# A nanobody against a DUF4440 domain-containing protein

This site on a DUF4440 domain-containing protein from Bacteroidota poses a mixed chemical problem. A helix rich in acidic side chains lies beside aromatic and aliphatic groups, with an arginine close by. A binder must cover the nonpolar surface while accommodating charges that are costly to take out of water.

Target sequence: MMEYTDLSPSLQAAMEKAENIAIEQLQSLRDFNPFILCGESLDKIERIQSRETDEMFEMAEEIIGEMDDSETTVLTYPDTIMLNDGTFHAIVCQIYNVDEDFGYSFGQIYRIDAGKINFLNKRVFLGEVRNLLVF

Starting nanobody: EVQLVESGGGLVQAGGSLRLSCAASGFTVSSNTMGWYRQAPGKQRVVVASILRSGKTKYPDSVKGRFTISRDNAKNTVYLQMNSLKPEDTAVYYCAKLGRPGPGAPFHWGQGTQVTVSS

Here is the predicted structure of the unmutated complex.
Amino acid sequence: MMEYTDLSPSLQAAMEKAENIAIEQLQSLRDFNPFILCGESLDKIERIQSRETDEMFEMAEEIIGEMDDSETTVLTYPDTIMLNDGTFHAIVCQIYNVDEDFGYSFGQIYRIDAGKINFLNKRVFLGEVRNLLVF
Amino acid sequence: EVQLVESGGGLVQAGGSLRLSCAASGFTVSSNTMGWYRQAPGKQRVVVASILRSGKTKYPDSVKGRFTISRDNAKNTVYLQMNSLKPEDTAVYYCAKLGRPGPGAPFHWGQGTQVTVSS
């Protein structure tokens, strides 16, 4: 089972940057739409204007598949994940790098209690995914 | 039911050409990312071409300039044109419907077609 700390320091930093963007949206707007963190310095955001899961992934594949200038890219989207002790909200990050065989999916979980968002600072490995920068 | 049926493989001399076909049923080819993979004896299955829903194509360096993936949406069929074939291209070639790019998304594979390139 892969752990977050198995990622290289640069991939960890990229994922944290994407998570922080999502956290800011959650704190100010109480929601966030899917987005892609990209560019040579991870300073570009491509917004995805669909919350439907299949359409979101189709758009992400097309956007990332056209990229030529990014070595690392993070697809970030809201989801819910079921764990042994219940269902949690998650900021899901699928991270891709040109030097990796796979993309990796992690969910940073949070709860909403009486309208208050409680970040749990825990990342759950959701699995290996296709590396959209490569194929 | 998703089905992919490859054809067009065979024996060819080095420097020759072959065109593989992949007839698809149970889904629309143009609505999915499609690919061609190959597996040489004792090796892992590896990608040699992909075509996105947009029509953009991608190739690894080992075949770039020699192989071309294409599709005919009216026939729901994907093709692989292989030129300047080398003995190293000898493998079973598989057509694939790539799964959505999230966790737990399976690929669908055809049965494969043998390509043998003699020196």

Residues are numbered sequentially along each chain, not by an antibody scheme. All structures and outcomes here were computed, and none was measured in a laboratory.

In the starting model, the nanobody's CDR1 and CDR2 faced the acidic helix, CDR3 reached target F57 and the stretch from L126 to L132, and the framework met target F135. Each mutant carried one swap and was compared with the current lead, initially this starting design.

## 1. P to E at position 101

Binder P101, in CDR3, rested against target F57 and L132 and made a backbone hydrogen bond to Q94. With glutamate there, predicted affinity fell sharply, and the swap was dropped. No reliable binding arrangement emerged. A carboxylate probably suited these nonpolar neighbours poorly, and the loop also lost proline's rigidity.

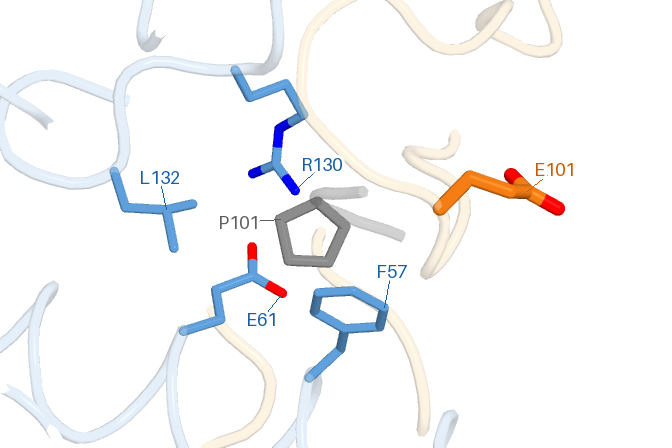
P to E at position 101, overlaid on the earlier pose, with the old side chain gray, the new one orange and target F57, E61, R130 and L132 blue. Dashes in these pictures mark polar contacts in a single prediction; the description keeps to bonds found in a majority of the models.

## 2. K to Y at position 56

In CDR2, K56 lay against target E66, formed a salt bridge with it and hydrogen-bonded to the backbone of G65. Tyrosine was expected to enhance affinity, and this mutant became the current lead. Y56 kept only the packing against E66, while binder K58 lost its packing against G65. A broad, rigid ring may have covered the helix at less cost than a flexible, charged chain.

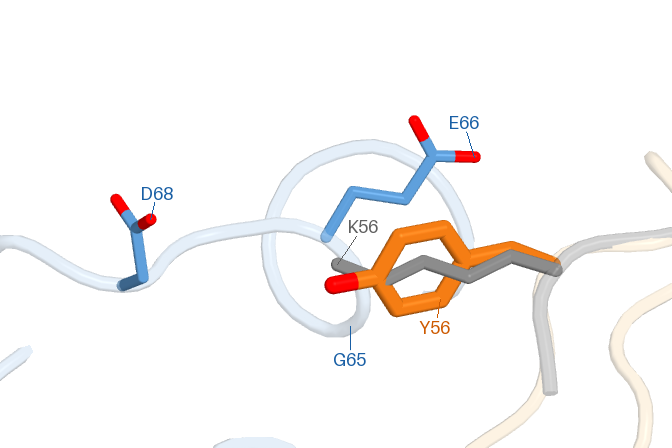
K to Y at position 56, with target G65, E66 and D68.

## 3. G to R at position 102

G102 of CDR3 only grazed target F57, Q94 and V129. Predicted affinity rose with arginine, which was carried forward. R102 settled against F57, and binder P103 gained contact with target S105 and G127. The long side chain probably supplied surface that glycine lacked and helped seat the loop.

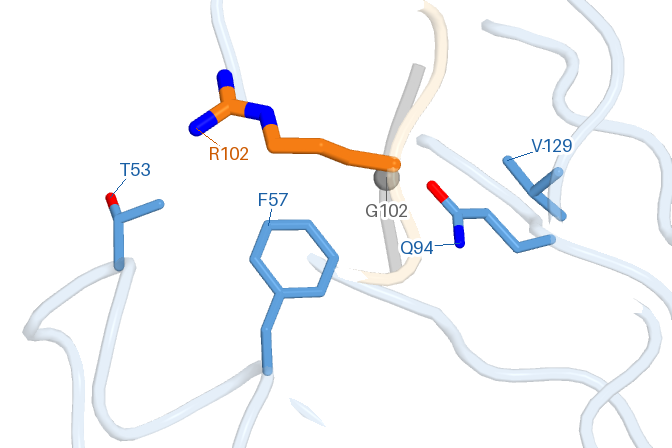
G to R at position 102, with target T53, F57, Q94 and V129.

## 4. T to V at position 33

T33, in CDR1, hydrogen-bonded to target E61. Valine, similar in shape but lacking the hydroxyl, left predicted affinity essentially unchanged, so threonine stayed. V33 leaned against E61, and binder S54 gained a hydrogen bond to target E62. Threonine's bond was apparently dispensable, or offset by these contacts.

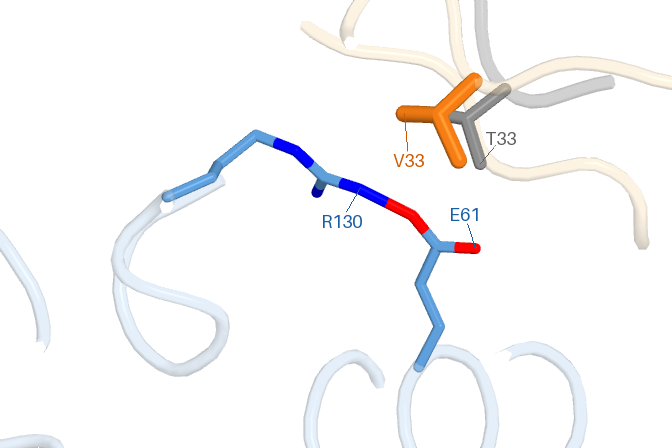
T to V at position 33, with target E61 and R130.

## 5. T to D at position 33

Aspartate next replaced the same threonine, the partner of target E61. Predicted affinity fell steeply, and the current lead stood. The mutant could not be placed on the target with confidence. Repulsion between the new carboxylate and E61 was the likely cause.

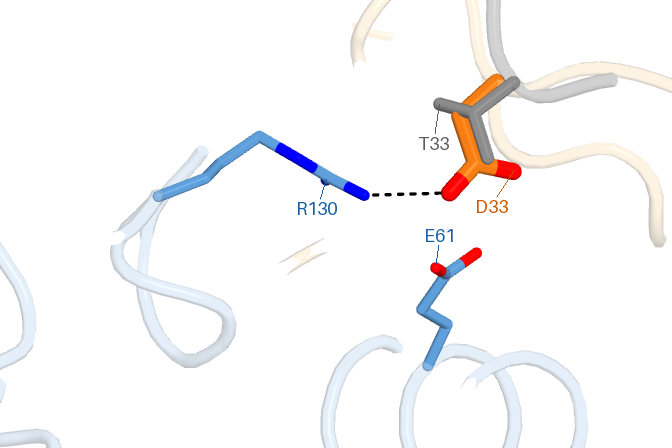
T to D at position 33, with target E61 and R130.

## 6. Y to R at position 56

Binder Y56 lay against target E66. Arginine in its place was expected to reduce affinity and was not kept. R56 still touched E66, and it added salt bridges to target E66 and D68 and hydrogen bonds to the backbones of G65 and E66. These contacts alone did not explain the decline, although competition from water may have made them worth less than the ring's packing.

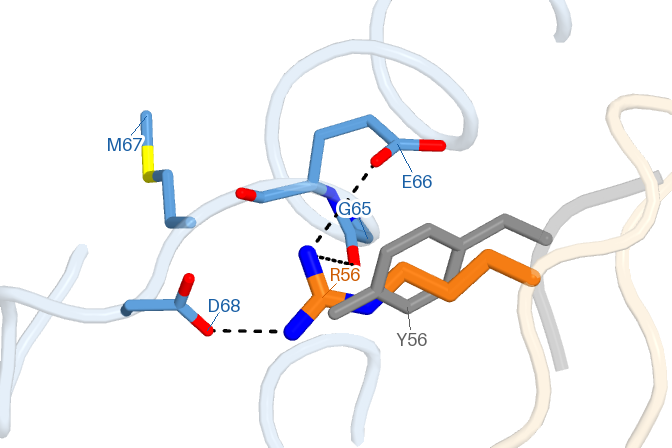
Y to R at position 56, with target G65, E66, M67 and D68.

## 7. T to R at position 33

Binder T33, hydrogen-bonded to target E61, was exchanged for arginine. A large fall in predicted affinity followed, and the mutant was set aside. R33 lay along E61 and formed a salt bridge with it, but also came close to target R130. Repulsion from that arginine, perhaps together with the added bulk, seemed to outweigh the new ion pair.

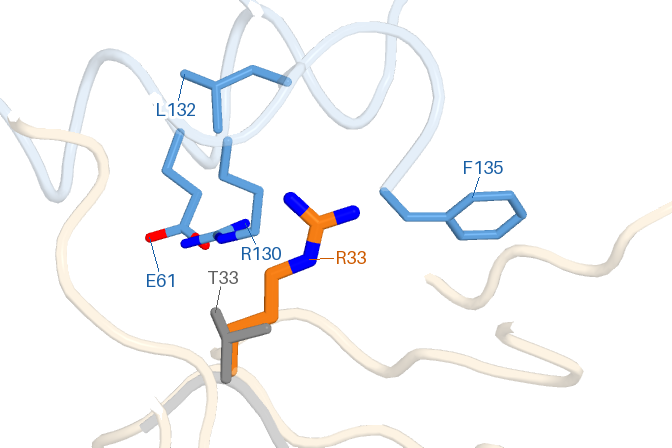
T to R at position 33, with target E61, R130, L132 and F135.

## 8. P to R at position 101

This swap put arginine in place of the CDR3 proline that touched target F57, L132 and Q94. Predicted affinity fell far below that of the current lead, which was retained. No dependable model of the complex resulted. Since both charges had now fared badly here, the position probably needed proline's compact nonpolar ring, its backbone constraint, or both.

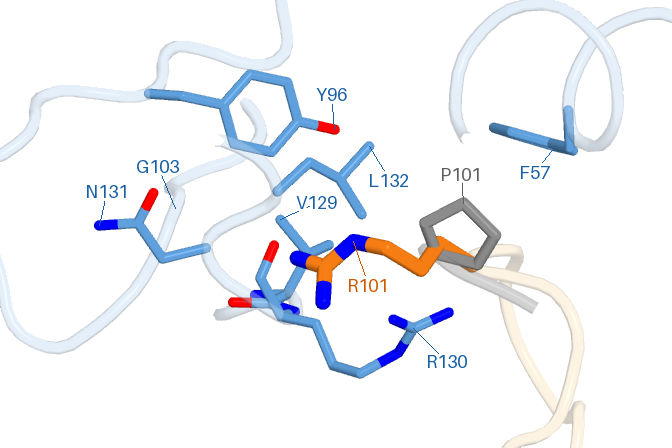
P to R at position 101, overlaid on the earlier pose, with target residues including F57, Y96, R130 and L132.

## 9. L to K at position 52

In the current lead, L52 of CDR2 sat against target G65. Lysine was expected to reduce affinity greatly, so leucine remained. K52 formed a salt bridge with target E61 and a hydrogen bond to the backbone of F135, and binder Y56 gained contact with G65. However, the new charge lay near target R130. As with arginine at position 33, reaching E61 apparently brought repulsion, here compounded by the loss of a nonpolar contact.

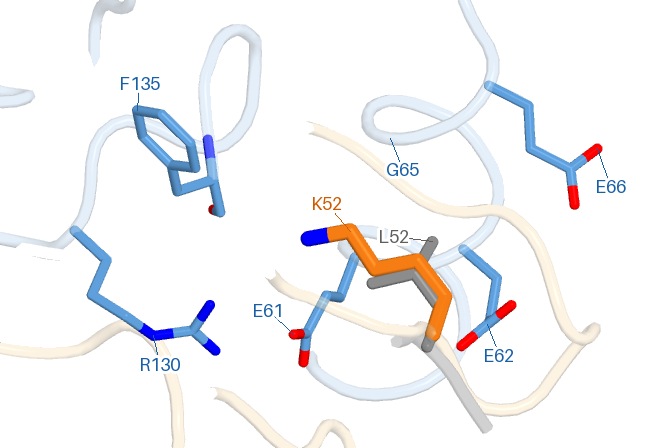
L to K at position 52, with target E61, E62, G65, E66, R130 and F135.

## 10. P to R at position 103

P103, in CDR3, nestled against the target's strand residues S105, L126, G127 and V129. With arginine, predicted affinity fell heavily, and the swap was discarded. The nanobody no longer had a well-defined position on the target. A long, charged chain probably could not reproduce the small ring's close fit.

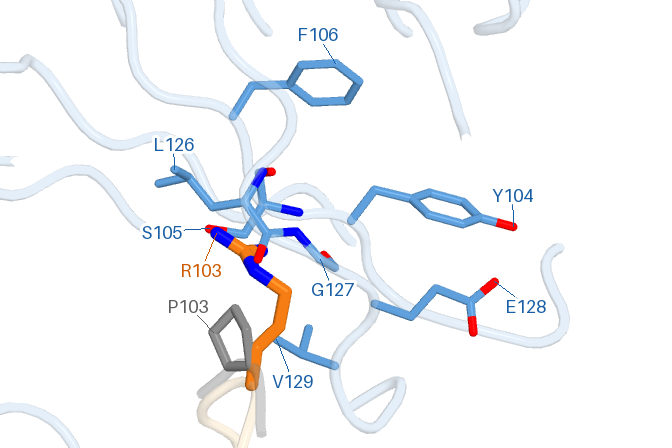
P to R at position 103, overlaid on the earlier pose, with target residues including S105, L126, G127 and V129.

## 11. G to A at position 99

G99 of CDR3 hydrogen-bonded through its backbone to target R130. Predicted affinity rose when alanine replaced it, making this mutant the current lead. A99 kept the same bond, while in CDR2, L52 gained contact with target E62, and R53 and S54 made backbone hydrogen bonds to it. The methyl group found no new partner, so it may have acted by restricting the loop and subtly adjusting how the nanobody sat.

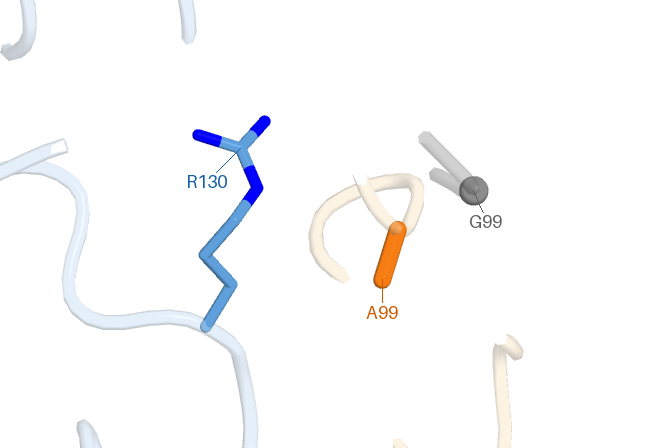
G to A at position 99, with target R130.

## 12. Y to Q at position 56

Glutamine replaced the CDR2 tyrosine that covered target E66. The swap was expected to reduce affinity substantially and was not adopted. Q56 hydrogen-bonded to the backbone of target G65 but no longer rested on E66. Binder L52 shifted from target G65 to E61, and hydrogen bonds from binder R53 to E62 and from binder S54 to E66 disappeared. Packing at position 56 thus seemed to steady the rest of CDR2.

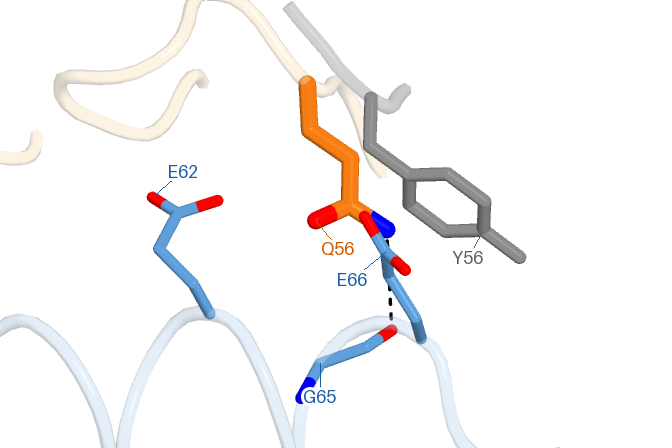
Y to Q at position 56, with target E62, G65 and E66.

## 13. Y to K at position 56

Binder Y56, still against target E66, was returned to the original lysine. Predicted affinity fell, and tyrosine was kept. K56 touched E66, hydrogen-bonded to the target backbone at G65 and E66, and formed a salt bridge with D68. Binder K58 regained its packing against G65, but binder L52 and P101 lost contact with target E62 and E61, respectively. Again, polar bonds appeared to be an incomplete substitute for the ring.

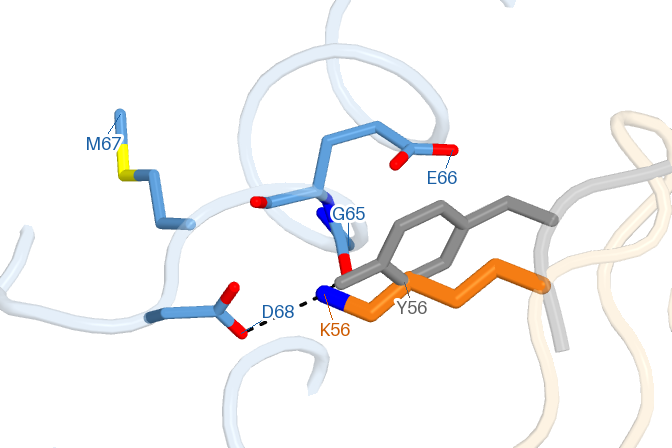
Y to K at position 56, with target G65, E66, M67 and D68.

## 14. K to I at position 58

K58, in CDR2, hydrogen-bonded to the target backbone at G65 and L133 and lay alongside F135. Isoleucine brought a steep fall in predicted affinity and was rejected. The prediction gave no trustworthy complex. Lysine had probably tied the helix to the target's terminal loop, which a shorter side chain without an amino group could not do.

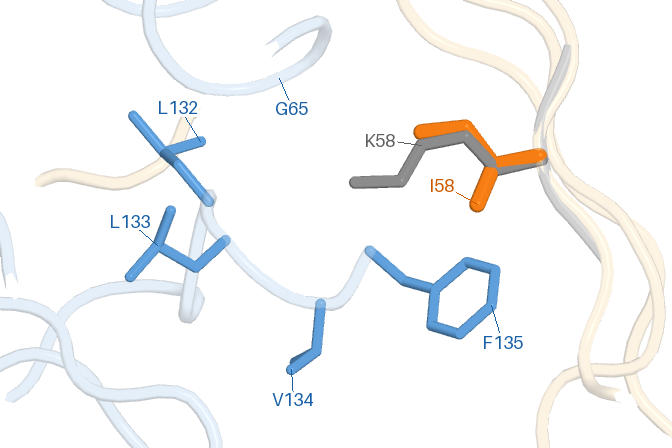
K to I at position 58, overlaid on the earlier pose, with target G65, L132, L133, V134 and F135.

## 15. F to V at position 107

F107 of CDR3 leaned on target R130. Valine was expected to reduce affinity by a wide margin, leaving the current lead unchanged. V107 made no consistent contact with the target. Aromatic rings pair well with arginine, and valine probably lacked both the reach and the flat face to do so.

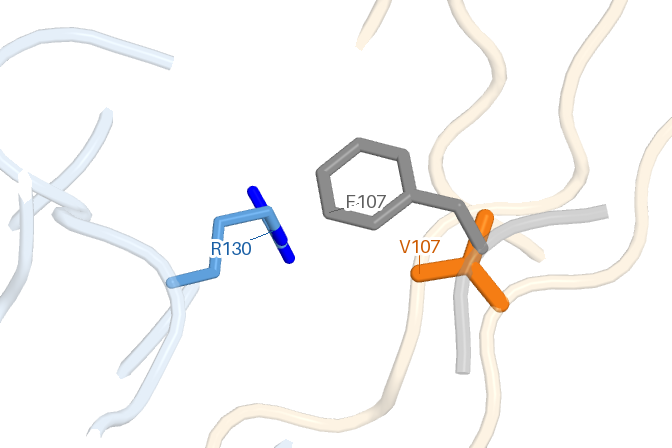
F to V at position 107, with target R130.

## The resulting design

The best design was mutant 11, which combined K to Y at position 56, G to R at position 102 and G to A at position 99. Its predicted affinity was far above that of the starting nanobody, and its interface was modelled with confidence.

Final sequence: EVQLVESGGGLVQAGGSLRLSCAASGFTVSSNTMGWYRQAPGKQRVVVASILRSGYTKYPDSVKGRFTISRDNAKNTVYLQMNSLKPEDTAVYYCAKLARPRPGAPFHWGQGTQVTVSS

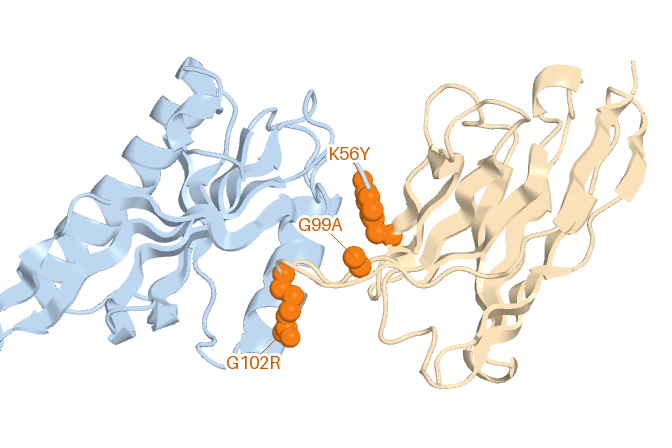
The whole final complex, with the target pale blue, the binder pale orange and the side chains that differ from the start as orange spheres.

## What this target wants from a binder

In CDR3, the predictions favored close packing and, apparently, a restrained loop. Prolines at 101 and 103 fitted the surface around target F57, L132, L126 and V129. Alanine was preferred to glycine at 99, and an aromatic ring at 107 covered target R130. Arginine at 102 lay against F57 and, in the final model, formed a salt bridge with target D54.

Along the helix, they favored tyrosine at binder position 56 against target E66, nonpolar leucine at 52, and lysine at 58 to bond with the target backbone. Position 33 accepted a small uncharged residue, either threonine or valine.

The changes to avoid, by these predictions, were charge at 33, 101 or 103 (where only arginine was tried), positive groups near target R130, and loss of the lysine at 58 or the rings at 56 and 107. Despite the helix's acidity, a new salt bridge was no assurance of higher predicted affinity, especially when it displaced good packing or approached a like charge.